The starting design was an antibody Fv, modelled against a phage gp6-like head-tail connector protein.

The target sequence: MAYTEETVLGIVKARLNRLAFDTSLDDYLGKRIEAADAELARIGIKLIAGNVDDEVLLADYVVWRYQNRDKNTGMPEWLRRARRERWLKERVQNDT

The starting Fv: VH: QVQLVQSGAEVKKPGASVKVSCKASGYTFTPSSMHWVRQAPGQGLEWMGEIYLRRGKTNYNEKFNTRVTMTRDTSTSTVYMELSSLRSEDTAVYYCVLIEYDPSLKLYAYWGQGTTVTVSS VL: DIQLTQSPSFLSASVGDRVTITCSASTSDDPFEWYQQKPGKAPKLLIYTYNKLQSGVPSRFSGSGSGTEFTLTISSLQPEDFATYYCHQLLITTATFGQGTKLEIK

Predicted structure:
């Protein structure tokens, strides 16, 4: 996997005010994490497992998707910028 | 100030190859790539691919993947696009486009003047 | 598999009109650019990263949108604005243009 699932899930649950031992959404959030990782991979961003910034970005995606699951809303500006910054890092890596 | 100067117009027969050059001058800041974009008469813009200037890594549009080759010569700051097995539908103006971002995510796009390639029997 | 669909393909308008051109993407919230092209000339970048105005571009041009739908707006059309407009996305390994919108004088 391009991420550490336990770490990302932990960040997501913290952002959603869920205690670590509350596993009621773990399977669902795990699937959301997989979907977010696949979306980034589709556009060519290859996250680095164990990289804190990458795992925070992935968690932020999932939190946004979860909080807006009943709406067809676009990505907030701060998340679009964070993804674009990661996008630039990928392009830098491609030229090194 | 970045400037891109492309090689002159080409007339080719079907089945031949064409190699268009694009010479860059001026500063670059951050990772940059040279893109190639073509435009057939009366048609829209079509992205053909890109080549990273420092490493030479390429990404090609799948439509052209078997026929296009992009190279660069860092000593002369020149990028080349070669399109093989030419057909009449390859008749177009071919542009090089230098795209770069600075650390603040400001985008810079510099276009060459275009090179007309005509493929006719 | 990234696709951009512009609408309308042709637009006829008068000087002073407010003009809106839309671009629908097959992917959500990827960065958008808008280019202007006049006959016989290379395209010119107007808007980058969704809504950021390039240096030297008049403030009557603006970009907006989110999700899969983005717009270019010209608030008061000027004679020099009659051109073809393209939306564009640049991703890590690929890029694409919309099919273009030709803006003509009525």
């Amino acid at each position: 996997m391009a991420y550490t699932e336990e770490t990302v899930l932990g960040i997501v649950k913290a952002r959603l005010n869920r205690l670590a031992f509350d596993t009621s959404l773990d399977d669902y959030l795990g699937k959301r994490i997989e979907a977010a990782d696949a979306e980034l991979a589709r556009i060519g961003i290859k996250l680095i497992a164990g990289n804190v910034d990458d795992e925070v970005l992935l968690a932020d995606y999932v939190v946004w998707r979860y909080q807006n699951r009943d709406k067809n809303t676009g990505m907030p500006e701060w998340l679009r910028r964070a993804r674009r910054e990661r996008w630039l890092k990928e392009r830098v890596q491609n030229d090194t | 100030q970045v400037q891109l100067v492309q090689s002159g117009a080409e007339v080719k027969k079907p089945g031949a190859s064409v190699k268009v050059s694009c010479k860059a001058s001026g500063y670059t800041f951050t990772p940059s790539s040279m893109h190639w974009v073509r435009q057939a008469p009366g048609q829209g813009l079509e992205w053909m691919g890109e080549i990273y200037l420092r490493r030479g890594k390429t990404n090609y549009n799948e439509k052209f993947n078997t026929r296009v080759t992009m190279t660069r010569d860092t000593s002369t700051s020149t990028v080349y696009m070669e399109l093989s097995s030419l057909r009449s539908e390859d008749t177009a103006v071919y542009y090089c486009v230098l795209i770069e971002y600075d650390p603040s995510l400001k985008l810079y796009a510099y276009w060459g003047q275009g090179t007309t390639v005509t493929v006719s029997s | 598999d990234i696709q951009l669909t512009q609408s309308p393909s042709f637009l006829s308008a008068s000087v002073g009109d407010r003009v809106t051109i839309t671009c629908s993407a097959s992917t959500s919230d990827d960065p958008f650019e808008w280019y202007q092209q006049k006959p016989g000339k290379a395209p010119k970048l107007l808007i980058y990263t969704y809504n950021k105005l390039q240096s030297g571009v008049p403030s009557r041009f603006s970009g907006s949108g989110s999700g899969t739908e983005f717009t270019l707006t010209i608030s008061s059309l000027q004679p020099e604005d009659f051109a073809t407009y393209y939306c564009h996305q640049l991703l890590i390994t690929t890029a694409t243009f919309g099919q273009g919108t030709k803006l003509e004088i009525k």

Every structure and binding effect here was computed, and none has been tested at the bench. Numbering runs sequentially along each chain. Binder residues carry VH or VL, and residues without that label are the target's.

The Fv sat mainly along the target's helical stretch from R80 to D95. Toward one end, VL D29 and VL D30 formed salt bridges with R80 and R83. Toward the other, VH E50 and VH Y52 met R91. VL I92 rested against W87 and made a backbone-to-backbone hydrogen bond with I43.

## Trial 1: VH 32

With VH S32I, in CDR-H1, computed binding went up. The serine had only grazed D95, whereas isoleucine packed against R91, V92 and D95. VH E100 also gained a salt bridge to R91. These gains probably outweighed the hydrogen bonds lost at N94, and the variant became the running best.

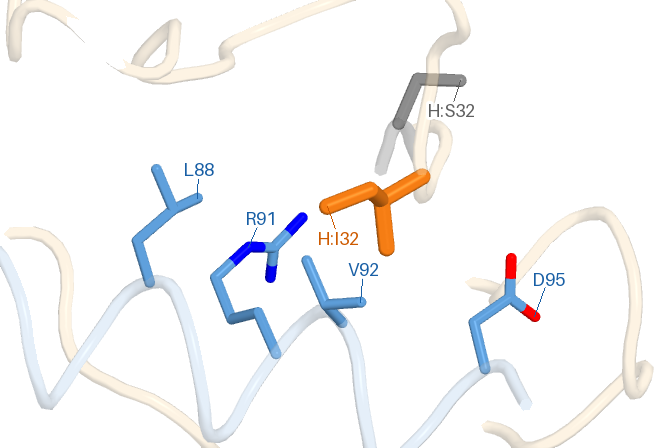
VH S32I beside target R91, V92 and D95, with the old side chain gray, the new one orange and the target's residues blue. In every panel, a dashed line is a polar contact in that particular model; the description keeps to bonds found in a majority of the models.

## Trial 2: VH 32 and 100

VH I32Y/E100W brought computed binding down. Tyrosine kept just a faint touch on D95, and tryptophan gave up the R91 salt bridge without finding a lasting partner. Either loss could have been responsible, and both mutations were dropped.

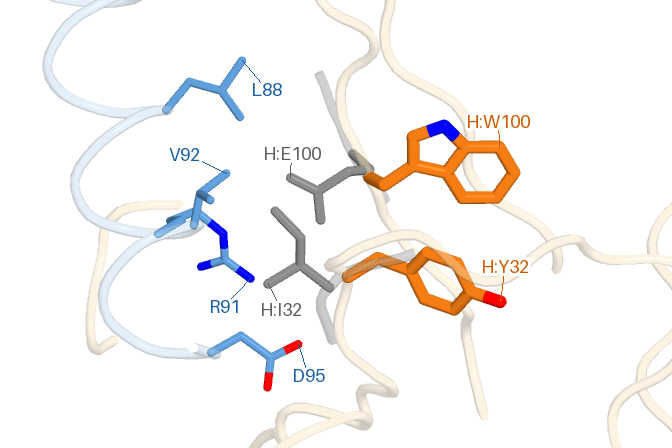
VH I32Y/E100W near target L88, R91, V92 and D95.

## Trial 3: CDR-H3 and CDR-L1

Under VH D102N/S104Y with VL D29A, the modelled interface deteriorated. Neither VH position had much contact before or after. VL A29 lay against I43, without the aspartate's bridge to R80. That may have been the cost, although VL D30 picked up R80. The running best stood.

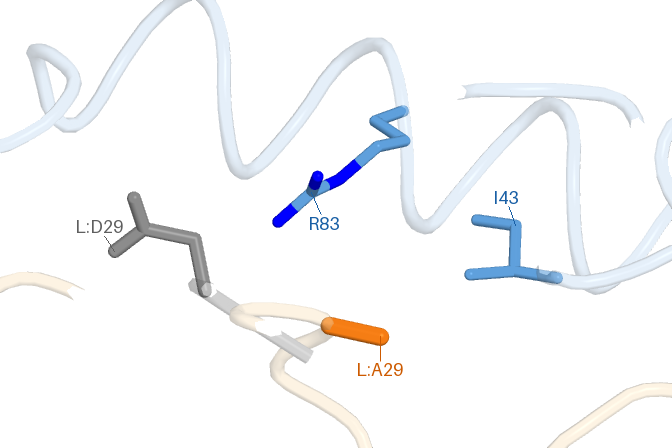
VL D29A near target I43 and R83, with the old binder laid onto the new pose.

## Trial 4: VH 32 and VL 91

Pairing VH I32S with VL L91F left computed binding about level. The restored serine traded isoleucine's packing for a backbone hydrogen bond to D95, while phenylalanine lay on I43 as leucine had. Since isoleucine had helped earlier, the phenylalanine may have offset its removal. The pair was not kept.

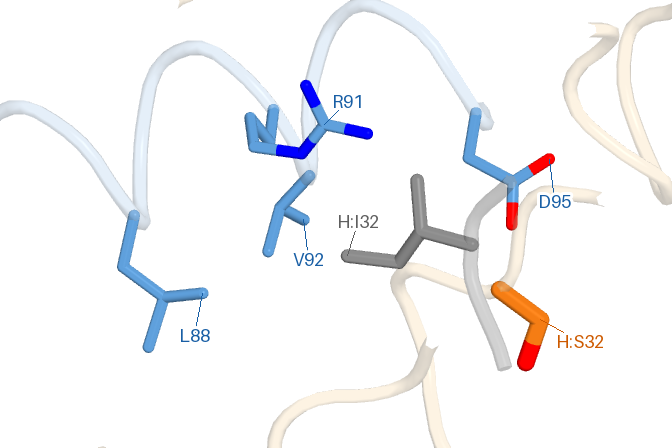
VH I32S beside target R91, V92 and D95.

## Trial 5: Three loops

Next came VH R55E/D102E with VL I92V, and computed binding fell sharply. No reliable placement emerged, so the new contacts were unknown. VH R55 had lain on D95 and T96, where glutamate might be repelled, and valine might fill the site by W87 less well. No single mutation could be blamed, and none was retained.

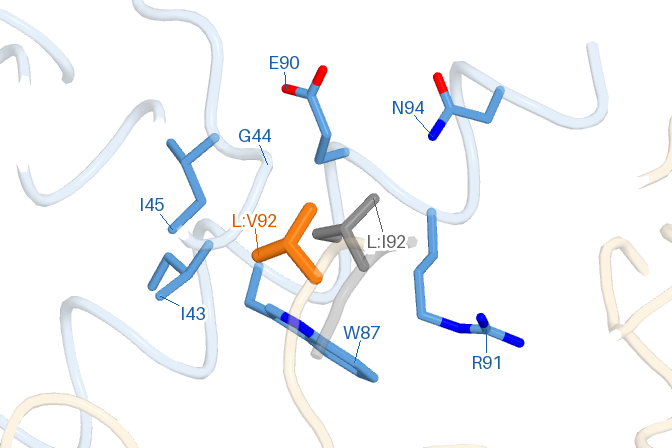
VL I92V near target I43, W87 and R91, with the variant laid onto the earlier design's pose.

## Trial 6: VH 54, VL 28 and 91

The modelled interface deteriorated badly with VH R54H and VL S28G/L91E. This variant also lacked a dependable pose. Previously VH R54 had held D95, VL L91 had covered I43, and VL S28 had been peripheral. A charge beside hydrophobic I43 was one plausible penalty. The set was discarded.

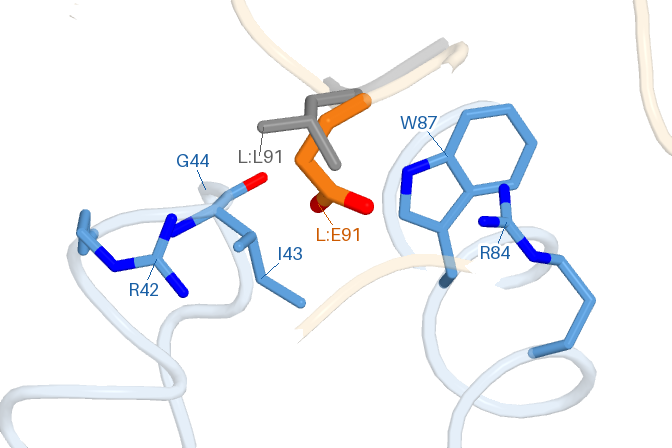
VL L91E near target R42, I43 and W87, with the variant placed on the earlier design's pose.

## Trial 7: VH 32, VL 31 and 91

VH I32S with VL P31M/L91F improved the modelled interface and became the running best. Proline at VL 31 had packed only against R84, but the longer, flexible methionine reached W87 too. VL F91 stayed on I43 and added a backbone hydrogen bond to R91, while VH S32 again bonded to D95. Only the methionine separated this variant from trial 4, so it earned the credit in this background.

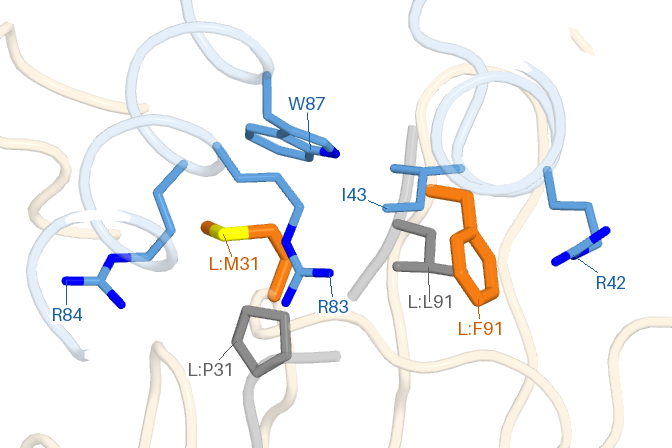
VL P31M/L91F among target I43, R84 and W87.

## Trial 8: VL 91

Computed binding hardly moved with VL F91V. Valine still covered I43, although the backbone bond to R91 disappeared. A smaller hydrophobic side chain apparently sufficed here, but the running best kept phenylalanine.

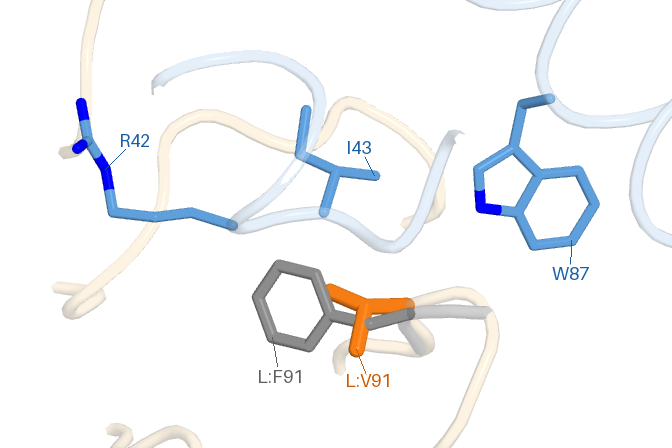
VL F91V beside target R42, I43 and W87.

## Trial 9: Aspartate to asparagine

Computed binding rose with VH D102N and VL D29N, and both were carried forward. Their own contacts stayed the same, with VH 102 skimming L88 and VL 29 lying on I43. Neutral amides may have suited those hydrophobic neighbours better than charges did. Elsewhere, VH Y101 gained packing and a hydrogen bond with R91. Neither mutation was tested alone.

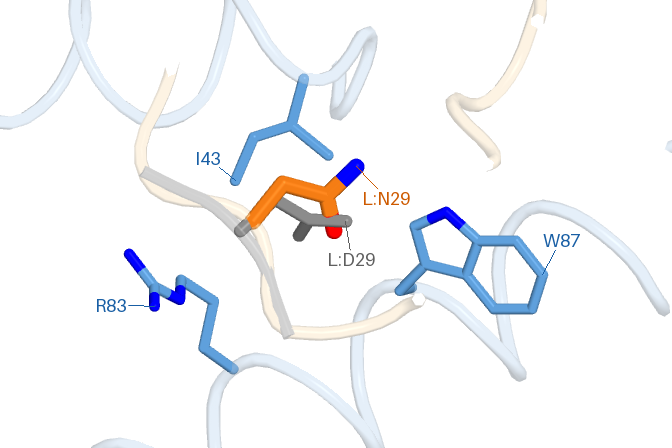
VL D29N near target I43, R83 and W87.

## Trial 10: CDR-H2 and CDR-L3

VH Y52F with VL F91I/I92P sent computed binding far down. Without its hydroxyl, VH 52 kept its packing but lost hydrogen bonds to R91 and N94. VL P92, lacking a backbone NH, lost the bond to I43, as well as contact with W87, E90 and R91. VL I91 still touched I43 but no longer bonded to R91. The damage may have been shared, and the running best held.

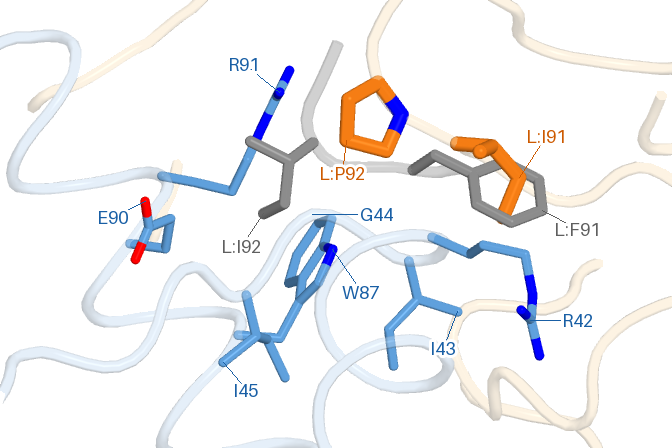
VL F91I/I92P among target I43, G44, W87 and R91.

## Trial 11: VL 92

With VL I92D alone, the modelled interface deteriorated severely. Aspartate formed salt bridges with K46 and R91, but isoleucine's packing and its backbone bond to I43 vanished, and VH E50 lost its own bridge to R91. New charge pairs seemingly could not replace a snug hydrophobic fit, so isoleucine stayed.

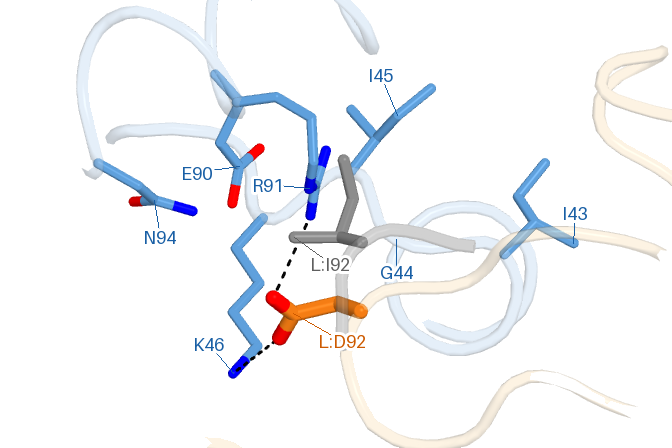
VL I92D near target I43, K46 and R91.

## Trial 12: VL 27 and 49

VL T27M/T49Q made no appreciable difference to computed binding. Methionine settled against R42, which threonine had only brushed, and glutamine kept the existing contact with R84. Both positions seemed tolerant of these mutations, and neither was adopted.

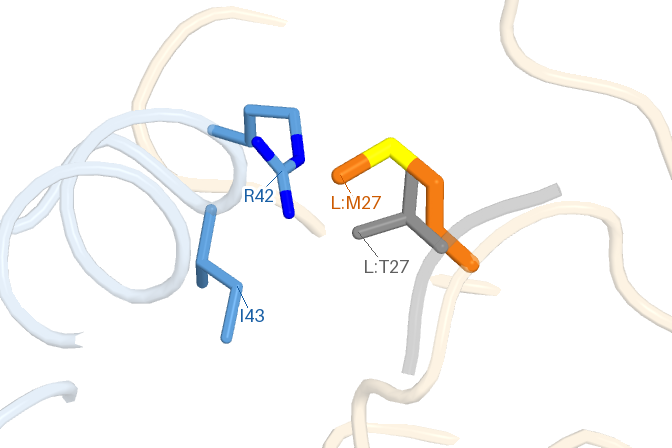
VL T27M beside target R42 and I43.

## Trial 13: VL 30

After VL D30G, computed binding dropped steeply. In the running best, this aspartate had paired with R80, R83 and R84, whereas glycine made no persistent contact. Losing the negative charge at that arginine cluster was the likely cause, and new hydrogen bonds from VL N29 did not compensate. The aspartate remained.

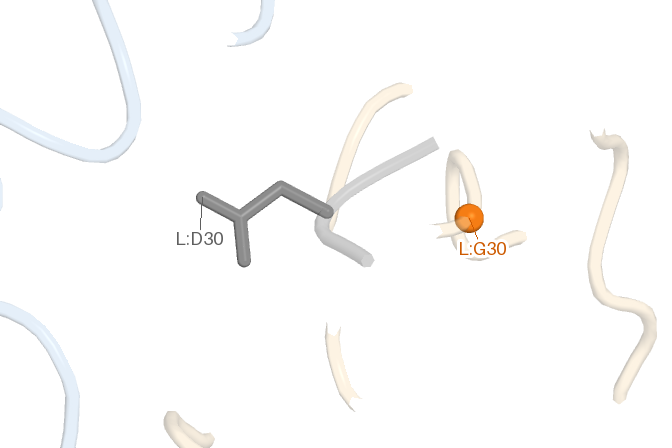
VL D30G, with the old binder laid onto the new pose and no target residue near enough to draw.

## Trial 14: VH 31 and 32

VH P31L/S32N made the modelled interface deteriorate greatly. Leucine preserved the contact with V92, but asparagine lost serine's backbone bond to D95. VH R54 also exchanged its packing and backbone bond there for a salt bridge. Removing proline may have loosened the loop, though the effects were not separated. The pair was set aside.

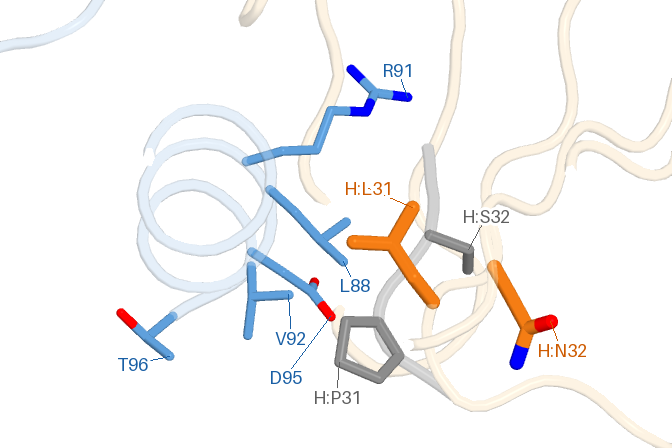
VH P31L/S32N near target R91, V92 and D95.

## Trial 15: CDR-H1 and CDR-L3

Computed binding went down a long way with VH S32G and VL F91W, so neither was kept. Glycine retained the bond to D95, and tryptophan reached beyond I43 to R83, R84 and W87. Despite some losses elsewhere, including VH Y101 on W87, the contacts did not readily explain so large a fall. Crowding or a more flexible loop might have contributed.

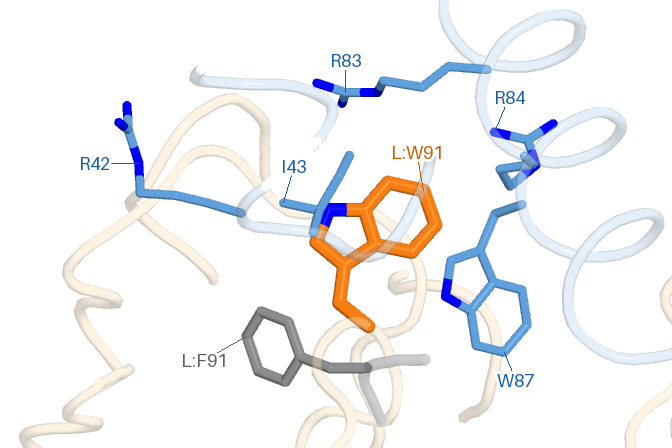
VL F91W among target I43, R83, R84 and W87.

## The design and its lessons

The overall best came from trial 9. It carried VH D102N and VL D29N/P31M/L91F, with VH 32 back at serine, and its computed binding stood far above the start.

Its sequence: VH: QVQLVQSGAEVKKPGASVKVSCKASGYTFTPSSMHWVRQAPGQGLEWMGEIYLRRGKTNYNEKFNTRVTMTRDTSTSTVYMELSSLRSEDTAVYYCVLIEYNPSLKLYAYWGQGTTVTVSS VL: DIQLTQSPSFLSASVGDRVTITCSASTSNDMFEWYQQKPGKAPKLLIYTYNKLQSGVPSRFSGSGSGTEFTLTISSLQPEDFATYYCHQLFITTATFGQGTKLEIK

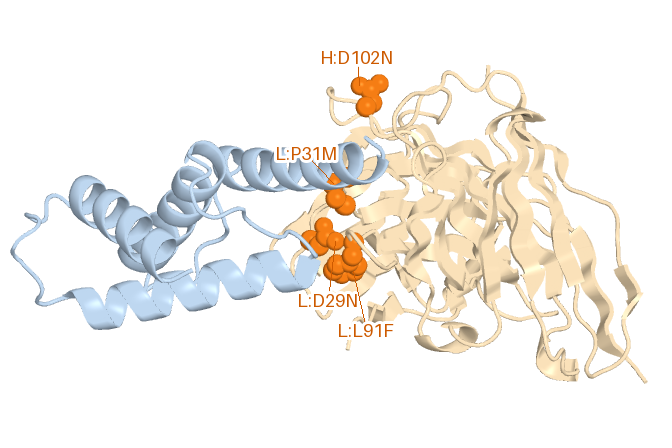
The whole final complex, with the target pale blue, the binder pale orange and side chains that differ from the start as orange spheres.

So what did this target want? The predictions favored an acidic side chain at VL 30, facing R80, R83 and R84, and isoleucine at VL 92, packed by W87 with its backbone bonded to I43. They favored methionine at VL 31, reaching W87, and accepted phenylalanine or valine at VL 91. Asparagines at VL 29 and VH 102 helped as a pair. Farther along the helix, the best model held R91 with acidic VH E50 and the tyrosines VH Y52 and VH Y101, while VH S32, VH R54 and VH R55 made backbone hydrogen bonds to D95.

The clearest things to avoid, by these predictions, were stripping the side chain from VL 30 and putting an acid at VL 92. Proline at VL 92, glutamate or tryptophan at VL 91, and the CDR-H2 mutations were also suspect, though they were tried only alongside other changes.